# An antibody Fv against a Veillonella helix-turn-helix protein

The surface this antibody covers runs from helices rich in charged side chains to neighbouring strands and a proline-rich loop. It belongs to an HTH hxlR-type domain-containing protein from Veillonella. The structures and binding outcomes here are all computational predictions, not experimental measurements.

Target sequence: MSTETKSVKHKKEKPTPCPSTICPVSVTLEIISGKWKGIILYHLFSGNKRFSELKALIEGVTHRSLTLQLRELEEDGIITRTVFPVIPPHVEYALSPLGRTMEPIINAMYDWGVAYSKLDIKETQNSVSN

Starting antibody: VH: EVKLLESGPGLVQPSQTLSLTCTVSGFSLTDHEVSWVRQPPGKGLEWIAAIYDDGSKDYNSALKSRLSINRDTSKSQVFLKMNSLQTEDTAIYFCTREEFQEGLDYWGPGTMVTVSS VL: DIQMTQSPPSLSASLGDKVTITCQASQDIKIDLAWYQQKPGKAPRQLIRYALLLELGTPSRFSGSGSGRDFSFSISNVASEDIASYYCLQYRGLYTFGAGTKLEIK

Co-folded model of the target and the binder:
Amino acid sequence: MSTETKSVKHKKEKPTPCPSTICPVSVTLEIISGKWKGIILYHLFSGNKRFSELKALIEGVTHRSLTLQLRELEEDGIITRTVFPVIPPHVEYALSPLGRTMEPIINAMYDWGVAYSKLDIKETQNSVSN
Amino acid sequence: EVKLLESGPGLVQPSQTLSLTCTVSGFSLTDHEVSWVRQPPGKGLEWIAAIYDDGSKDYNSALKSRLSINRDTSKSQVFLKMNSLQTEDTAIYFCTREEFQEGLDYWGPGTMVTVSS
Amino acid sequence: DIQMTQSPPSLSASLGDKVTITCQASQDIKIDLAWYQQKPGKAPRQLIRYALLLELGTPSRFSGSGSGRDFSFSISNVASEDIASYYCLQYRGLYTFGAGTKLEIK
């Protein structure tokens, strides 16, 4: 039974279905869920930021929304805060070692978004209807 | 200069509705949270409600069914309503501001509300 | 909701003493804790934010420490102007104050 020779194409294997009641893709999506979490992480890859710096970098975010999403990222262990009691006293947000490992994911999201934004999906749909 | 100033009726009867106004200056309501905190005579501080820069709201869980917080950003005013007043609602009511998740950094002088027949 | 247990409810101190007040949170609040001073008939004044950062104008004899669930506030060299009630506030969840500590000078 050890010698089967085939000159034809091998059958491609299908991906495994998501295991259990919670798909690993869903775990990742929950970590970066919300309008701003991916964008927050993106800006933290270039270095630690104060709250006011993040708010200035992220157009349209409110103080409340930024607060809630930073706290969720902190609860999930993705970011940390460092207190600087020196003059002027302040607090900085930083990626945790775990949060740093998300950089390839966030960069892939960025690159895909750039490519998608260059597509003329709206014009293609309109020309089909005419 | 940041300022907050409470105004209200002073004396109210039980079962009536309390209406308080906080008038702010030196900052925009679209940039900062405003909260209400009360203190019964001789007692501690109790946070009651907040309205955030985006207009979303939170209430003290024990009081939520009786409370409503709103604002008029063009008039720099925050409003608190509390229904079904009881004598235990007698307190000094303060409005306060939060700065960048750093606690309640500015306080008004407070307004006394007495709930009595 | 997050409960704050503040101790002691009252303190008597002599001038020049060091006094310490504690607050314990029912769950992890990280560093999201502030300390307030309230003199009789006045609005509270924030002394400390982020558990340990002194507000502008807070004398250096005041200090705060702690993170997570256990927090301390200390006054070194207690002076007569320190007669007040002191409160902690957690601002990670729906805001809750400790019950307060009344400081008196013997």
């Amino acid at each position: 039974m050890s010698t089967e020779t085939k000159s034809v194409k091998h059958k491609k294997e299908k991906p495994t279905p998501c295991p259990s009641t919670i798909c690993p893709v869903s775990v990742t999506l929950e970590i970066i869920s919300g309008k701003w979490k991916g964008i927050i992480l993106y800006h933290l890859f270039s270095g630690n930021k104060r709250f006011s710096e993040l708010k200035a970098l992220i157009e349209g975010v409110t103080h409340r929304s930024l607060t809630l999403q930073l706290r969720e990222l902190e609860e999930d262990g993705i970011i940390t805060r460092t207190v600087f009691p020196v003059i002027p006293p302040h607090v900085e947000y930083a990626l945790s070692p775990l949060g740093r490992t998300m950089e390839p994911i966030i960069n892939a999201m960025y690159d895909w978004g750039v490519a998608y934004s260059k597509l003329d999906i709206k014009e293609t749909q309109n020309s089909v209807s005419n | 200069e940041v300022k907050l100033l409470e105004s209200g009726p002073g004396l109210v009867q039980p079962s009536q509705t309390l209406s308080l106004t906080c008038t702010v200056s030196g900052f925009s309501l679209t940039d900062h949270e405003v909260s209400w905190v009360r203190q019964p005579p001789g007692k501690g501080l109790e946070w009651i409600a907040a309205i955030y820069d985006d207009g979303s709201k939170d209430y003290n869980s024990a009081l939520k069914s009786r409370l409503s917080i709103n604002r008029d950003t063009s008039k720099s005013q925050v409003f608190l309503k509390m229904n079904s007043l009881q004598t235990e609602d007698t307190a000094i009511y303060f409005c306060t501001r939060e700065e960048f998740q750093e606690g309640l950094d500015y306080w008004g002088p407070g307004t006394m509300v007495t709930v009595s027949s | 909701d997050i409960q704050m247990t503040q101790s002691p409810p009252s303190l008597s101190a002599s001038l020049g003493d060091k006094v310490t007040i504690t607050c314990q949170a029912s769950q992890d609040i990280k560093i999201d804790l502030a300390w307030y001073q309230q003199k009789p008939g006045k609005a509270p004044r924030q002394l400390i934010r982020y558990a340990l950062l002194l507000e502008l104008g807070t004398p250096s004899r005041f200090s705060g420490s702690g993170s997570g669930r256990d927090f301390s506030f200390s006054i070194s060299n207690v002076a007569s102007e320190d007669i007040a009630s002191y409160y902690c506030l957690q601002y990670r969840g729906l805001y809750t104050f400790g019950a307060g500590t009344k400081l008196e000078i013997k």

Numbering is sequential along each chain rather than by an antibody scheme. Antibody residues are marked heavy or light, and unmarked residues belong to the target.

At the start, heavy CDR-H2 covers Thr62, His63 and Arg64, where a loop enters a helix, and CDR-H3 reaches Phe51. The light chain meets helical Arg71, Glu74 and Glu75, and strand residues Arg81, Val83 and Val91. Each trial is compared with the reference, the best design so far, initially the starting antibody.

## Trial 1

Q: What do heavy Ser56Asp in CDR-H2 and heavy Glu98Leu and Gly103Glu in CDR-H3 do together?

A: The calculation favors them, and all three enter the reference. Heavy Ser56 only grazes Arg64, whereas the negatively charged aspartate forms a salt bridge with it. Heavy positions 98 and 103 make no lasting target contact before or after, but their loop engages differently: heavy Glu102 gains hydrogen bonds to Ser52 and the Phe51 backbone, while heavy Phe100 leaves Phe51 and heavy Gln101 leaves Thr67. No single replacement can be credited.

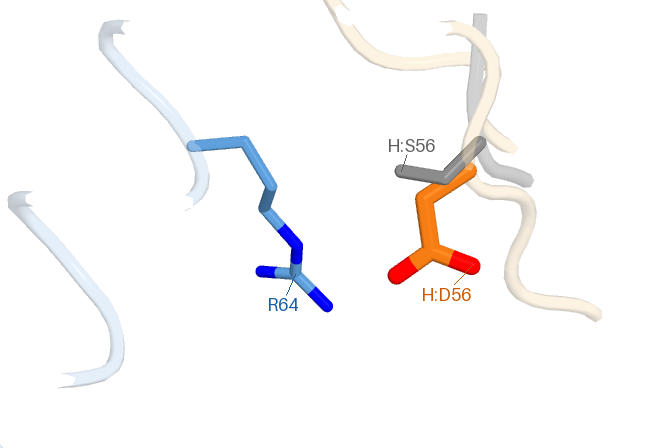
Heavy Ser56Asp beside Arg64, with the old side chain gray, the new one orange and the target blue. The close-ups each come from a single predicted structure, whose polar contacts are dashed; some don't hold up in repeat predictions, and the text doesn't count them.

## Trial 2

Q: How does heavy Asp53Pro in CDR-H2 fare with light Tyr50Lys in CDR-L2?

A: The variant is expected to be a far weaker binder and is set aside. In the reference, heavy Asp53 hydrogen-bonds to the backbone of His63 and Arg64, and light Tyr50 rests against Val91. Proline's side chain cannot form those bonds, and lysine brings charge toward a nonpolar residue. Either could matter, but the variant cannot be placed reliably on the target.

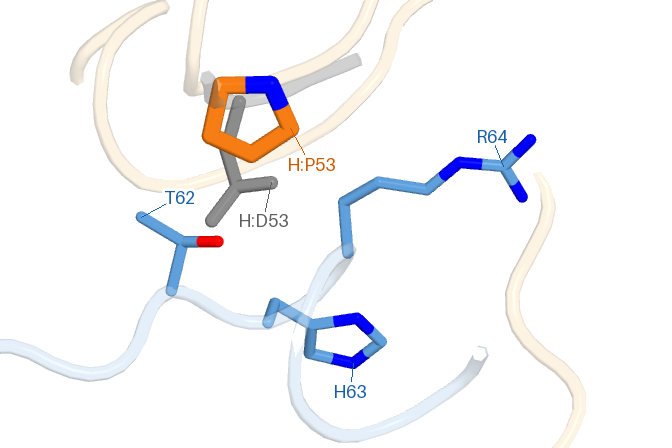
Heavy Asp53Pro, overlaid on the reference pose, near Thr62, His63 and Arg64.

## Trial 3

Q: What follows from heavy Asp53Asn with light Glu55Asp in CDR-L2?

A: The pair is strongly disfavored by the calculation and is dropped. Asparagine resembles aspartate without the charge, yet heavy Asn53 loses the backbone hydrogen bonds and merely brushes Lys55 and His63. The shorter light Asp55 gives up contact with Pro89 and only skims Ile87. The lost bonds are a plausible cause, though the replacements are not separated.

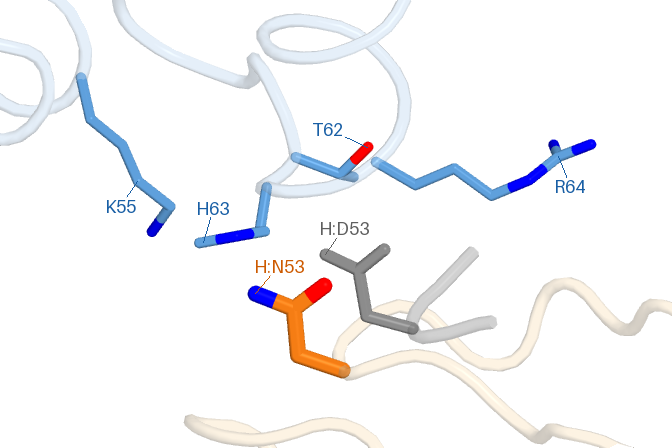
Heavy Asp53Asn with Lys55, Thr62, His63 and Arg64.

## Trial 4

Q: What is the effect of light Leu52Ile in CDR-L2?

A: Predicted binding is essentially unchanged, so the reference stays. Both side chains lie against Val83. They match in size and nonpolar character, and this strand appears indifferent to where they branch.

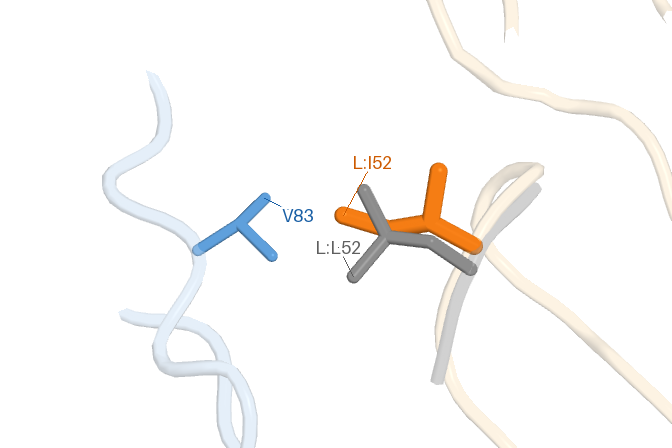
Light Leu52Ile next to Val83.

## Trial 5

Q: What happens with light Tyr50Asn in CDR-L2?

A: A stronger binder is expected, and it becomes the reference. The small, polar asparagine keeps the tyrosine's contact with Val91. Elsewhere, heavy Asp54 gains a hydrogen bond to Thr62 and light Leu53 meets His90, while light Arg49 and light Leu54 lose their packing against the proline-rich loop. Light Asp32 also nears the like-charged Glu74. Removing the ring may let the antibody settle differently, but these mixed changes offer no clear explanation.

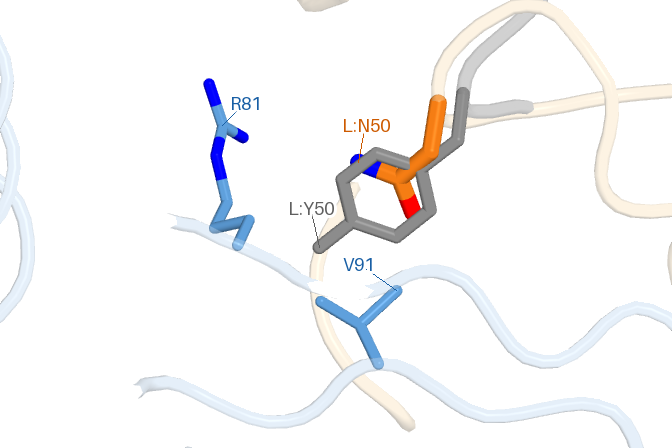
Light Tyr50Asn with Arg81 and Val91.

## Trial 6

Q: What does heavy Asp53Ser do in CDR-H2?

A: The calculation disfavors it by a wide margin, and the aspartate stays. Serine keeps a hydrogen bond to the Arg64 backbone but loses the bond and packing with His63. Heavy Asp54 also loses its bond to Thr62. Backbone NH groups at the start of a helix suit a negatively charged acceptor, and a short, neutral hydroxyl is probably a poor substitute.

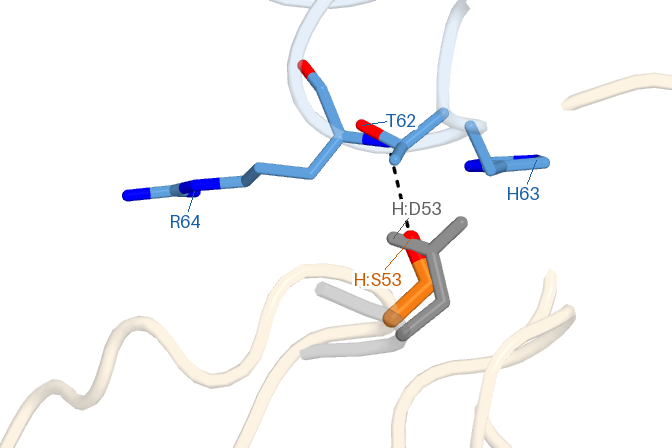
Heavy Asp53Ser with Thr62, His63 and Arg64.

## Trial 7

Q: How does heavy Asp53Leu fare at the same site?

A: It is expected to bind far more weakly and is discarded. Leucine branches like aspartate but cannot accept the backbone hydrogen bonds from His63 and Arg64. No dependable bound arrangement emerges, so the reason is inferred: shape alone seems insufficient here.

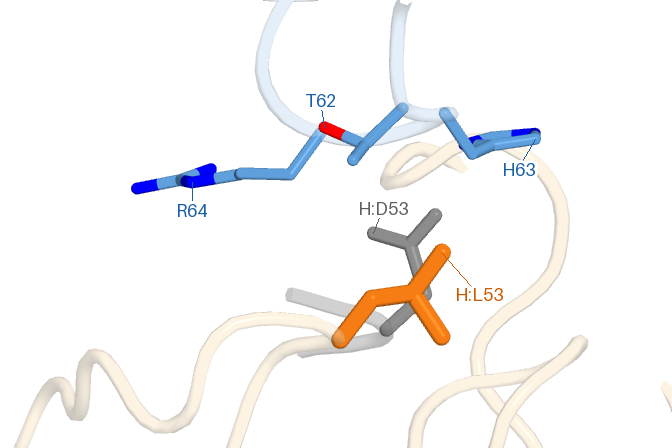
Heavy Asp53Leu, overlaid on the reference pose, near Thr62, His63 and Arg64.

## Trial 8

Q: What comes of light Leu54Ile in CDR-L2?

A: The calculation is about neutral, and the replacement is not kept. Either side chain only grazes Pro89, so this conservative exchange probably has little contact to alter.

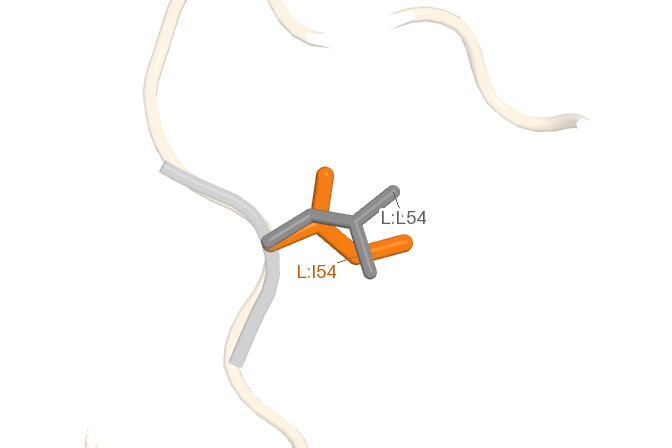
Light Leu54Ile, with no target residue near enough to be drawn.

## Trial 9

Q: What if light Leu54Ile joins light Lys30Gln in CDR-L1 and light Tyr91Arg in CDR-L3?

A: The combination is disfavored by the calculation, and the reference holds. Light Lys30 sits loosely by Glu74, Glu75 and Arg81, while glutamine lies against Glu74 but lacks a complementary charge. Light Arg91 preserves the main-chain hydrogen bond to Arg71, though it adds positive charge in that area. Light Ile54 still just skims Pro89. Heavy Asp54 and heavy Glu102 lose hydrogen bonds. Since light Leu54Ile is neutral alone, the cost probably involves one or both of the others.

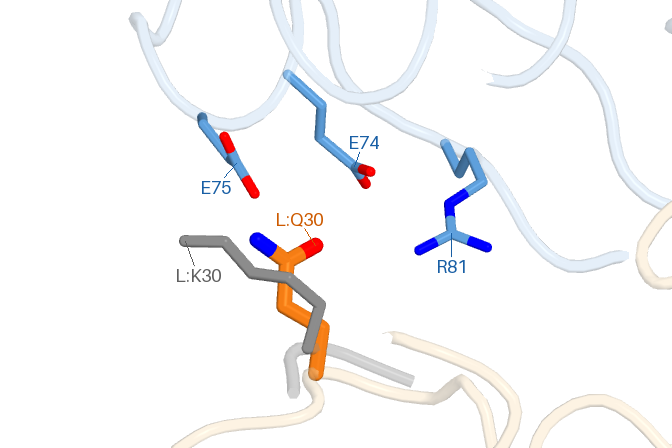
Light Lys30Gln with Glu74, Glu75 and Arg81.

## Trial 10

Q: What do heavy Asp31Ser in CDR-H1 and heavy Asp54Ser in CDR-H2 do?

A: Expected binding stays about level, and neither is carried forward. Heavy position 31 goes from no stable contact to brushing His63. Heavy Ser54 still touches Thr62 but lacks the aspartate's hydrogen bond to it and its contact with Arg64. Heavy Asp56 loses its salt bridge with Arg64, while heavy Tyr52 gains a hydrogen bond there, which may compensate.

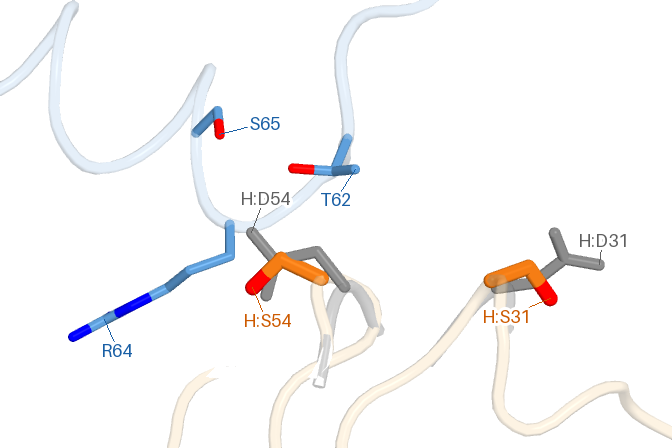
Heavy Asp54Ser and Asp31Ser with Thr62, Arg64 and Ser65.

## Trial 11

Q: How do light Leu52Ile and Leu53Gly fare together in CDR-L2?

A: This variant is favored by the calculation and takes over as the reference. Light Ile52 keeps contact with Val83 but not Pro85. Light Leu53 lies against Val83, Pro89 and His90, whereas glycine makes only faint contact. Meanwhile, light Asn50 reaches Val83 and light Leu54 reaches Ile87. Light Leu52Ile alone is neutral on an earlier reference, which points tentatively to the glycine. Its small size and flexibility may help its neighbours fit.

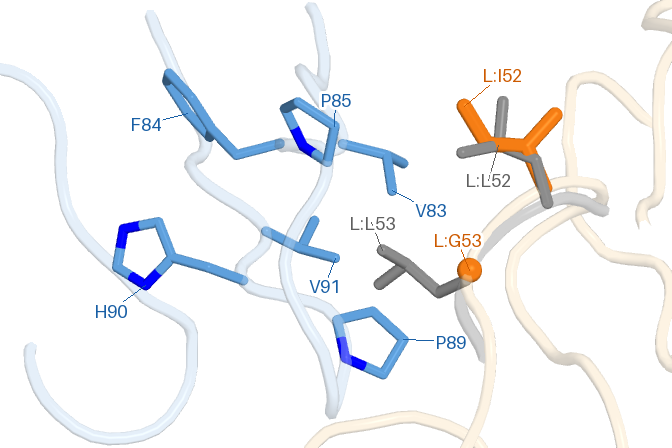
Light Leu53Gly and Leu52Ile with Val83, Pro85, Pro89, His90 and Val91.

## Trial 12

Q: What results from heavy Tyr52Arg in CDR-H2 with light Arg92Ile in CDR-L3?

A: A much weaker binder is expected, so both are dropped. Heavy Arg52 touches Arg64 as the tyrosine does, but sets positive charge against positive charge. Light Arg92, despite nearby like charges, hydrogen-bonds with Arg71 and forms salt bridges with Glu74 and Glu75. Isoleucine loses these and only brushes Arg71. Either replacement could account for the decline.

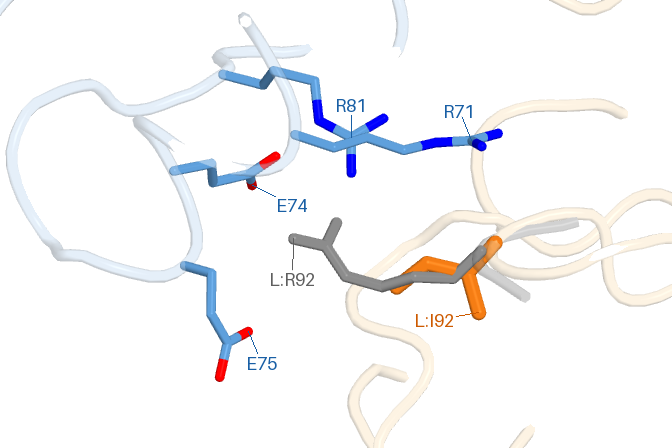
Light Arg92Ile with Arg71, Glu74, Glu75 and Arg81.

## Trial 13

Q: What does light Ile31Glu do in CDR-L1?

A: The calculation disfavors it, and the isoleucine remains. Light Ile31 rests against Arg81. Glutamate forms a salt bridge there and touches Val83, but also approaches the negative Glu74, even as light Asp32 ceases to. Repulsion and the cost of stripping water from a charge may outweigh the new bridge.

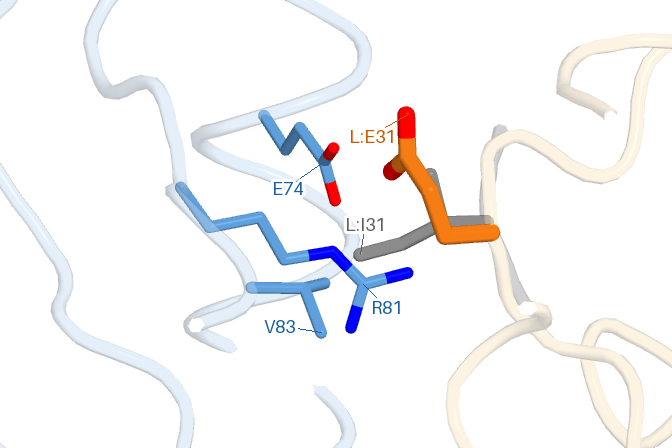
Light Ile31Glu with Glu74, Arg81 and Val83.

## Trial 14

Q: What is the effect of heavy Tyr52Ile in CDR-H2?

A: The design is expected to be a far weaker binder and is not kept. Isoleucine still touches Arg64, but the heavy Asp54 bond to Thr62 and the heavy Asp56 salt bridge disappear. Trial 10 loses these with little net effect, so the missing ring may matter more. An aromatic face can stabilize arginine's flat, charged end.

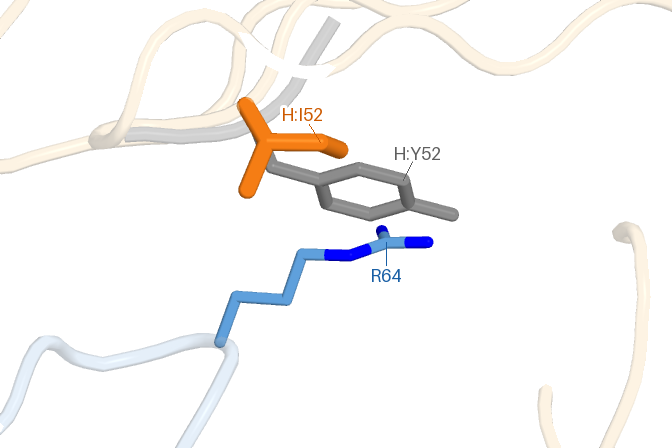
Heavy Tyr52Ile beside Arg64.

## Trial 15

Q: How do heavy Asp53Asn and Asp54Gly in CDR-H2 fare with light Arg49Ser in the framework?

A: The set is sharply disfavored by the calculation, leaving the reference unchanged. It removes the carboxylates that bond to Thr62 and the His63 and Arg64 backbone, and shortens a light-chain residue that only skims Pro88 and Pro89. The variant's position is too uncertain to assign contacts. Losing heavy Asp53 is a likely contributor, given trials 6 and 7.

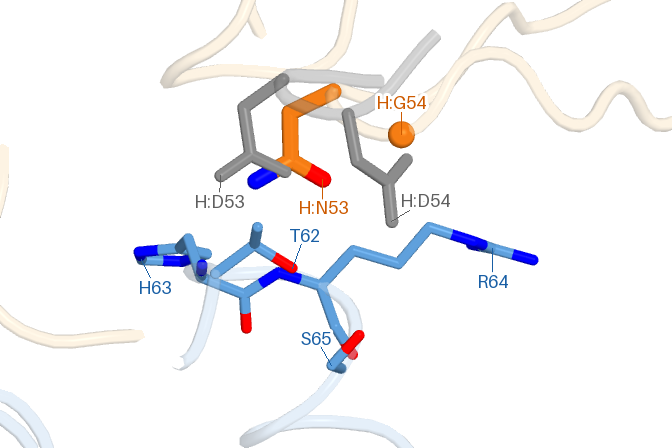
Heavy Asp53Asn and Asp54Gly with Thr62, His63, Arg64 and Ser65.

## Trial 16

Q: What happens with heavy Tyr52Leu in CDR-H2?

A: Much weaker binding is predicted, and the tyrosine stays. Leucine maintains contact with Arg64, while heavy Asp54 loses its bond to Thr62. As with isoleucine, nonpolar contact seems unable to stand in for the tyrosine's ring and hydroxyl.

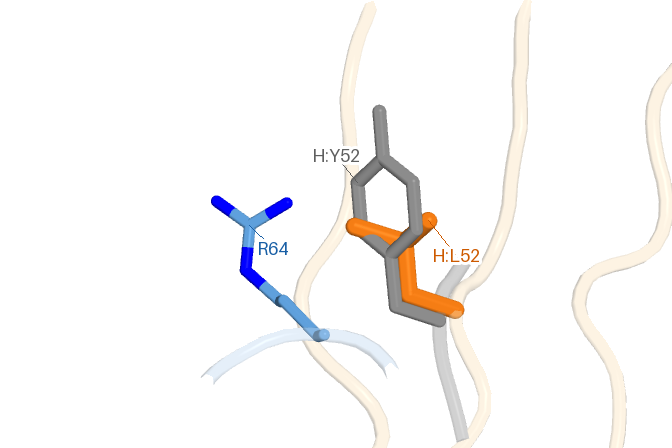
Heavy Tyr52Leu beside Arg64.

## What the target wants

The best design is the one from trial 11, carrying heavy Ser56Asp, Glu98Leu and Gly103Glu with light Tyr50Asn, Leu52Ile and Leu53Gly. It is expected to be a far stronger binder than the start, and its interface is modelled with confidence.

Final antibody: VH: EVKLLESGPGLVQPSQTLSLTCTVSGFSLTDHEVSWVRQPPGKGLEWIAAIYDDGDKDYNSALKSRLSINRDTSKSQVFLKMNSLQTEDTAIYFCTRLEFQEELDYWGPGTMVTVSS VL: DIQMTQSPPSLSASLGDKVTITCQASQDIKIDLAWYQQKPGKAPRQLIRNAIGLELGTPSRFSGSGSGRDFSFSISNVASEDIASYYCLQYRGLYTFGAGTKLEIK

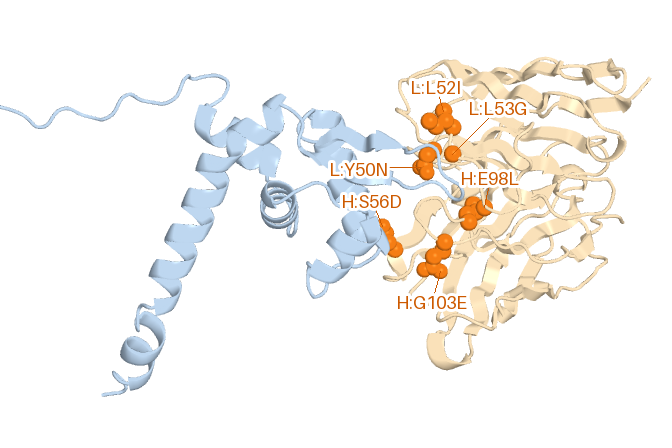
The final complex, with the target pale blue, the antibody pale orange and the side chains that differ from the start as orange spheres.

The predictions most clearly favor aspartate at heavy 53, facing the His63 and Arg64 backbone, and tyrosine at heavy 52, against Arg64. Every variant that replaces either fares far worse. Heavy Asp56 and heavy Asp58 add complementary charge around Arg64, while heavy position 54 appears more tolerant.

The favored design also holds heavy Glu102 against Arg50, Phe51 and Ser52, and light Arg92 against Arg71, Glu74 and Glu75, though neither is tested alone. Along the strands, the predictions favor less bulk in CDR-L2, with asparagine at light 50 and probably glycine at light 53, and accept leucine or isoleucine at light 52 against Val83.

They argue against neutral residues at heavy 53, aliphatic residues at heavy 52, and glutamate in place of the nonpolar light Ile31, where a salt bridge to Arg81 comes with a like charge at Glu74.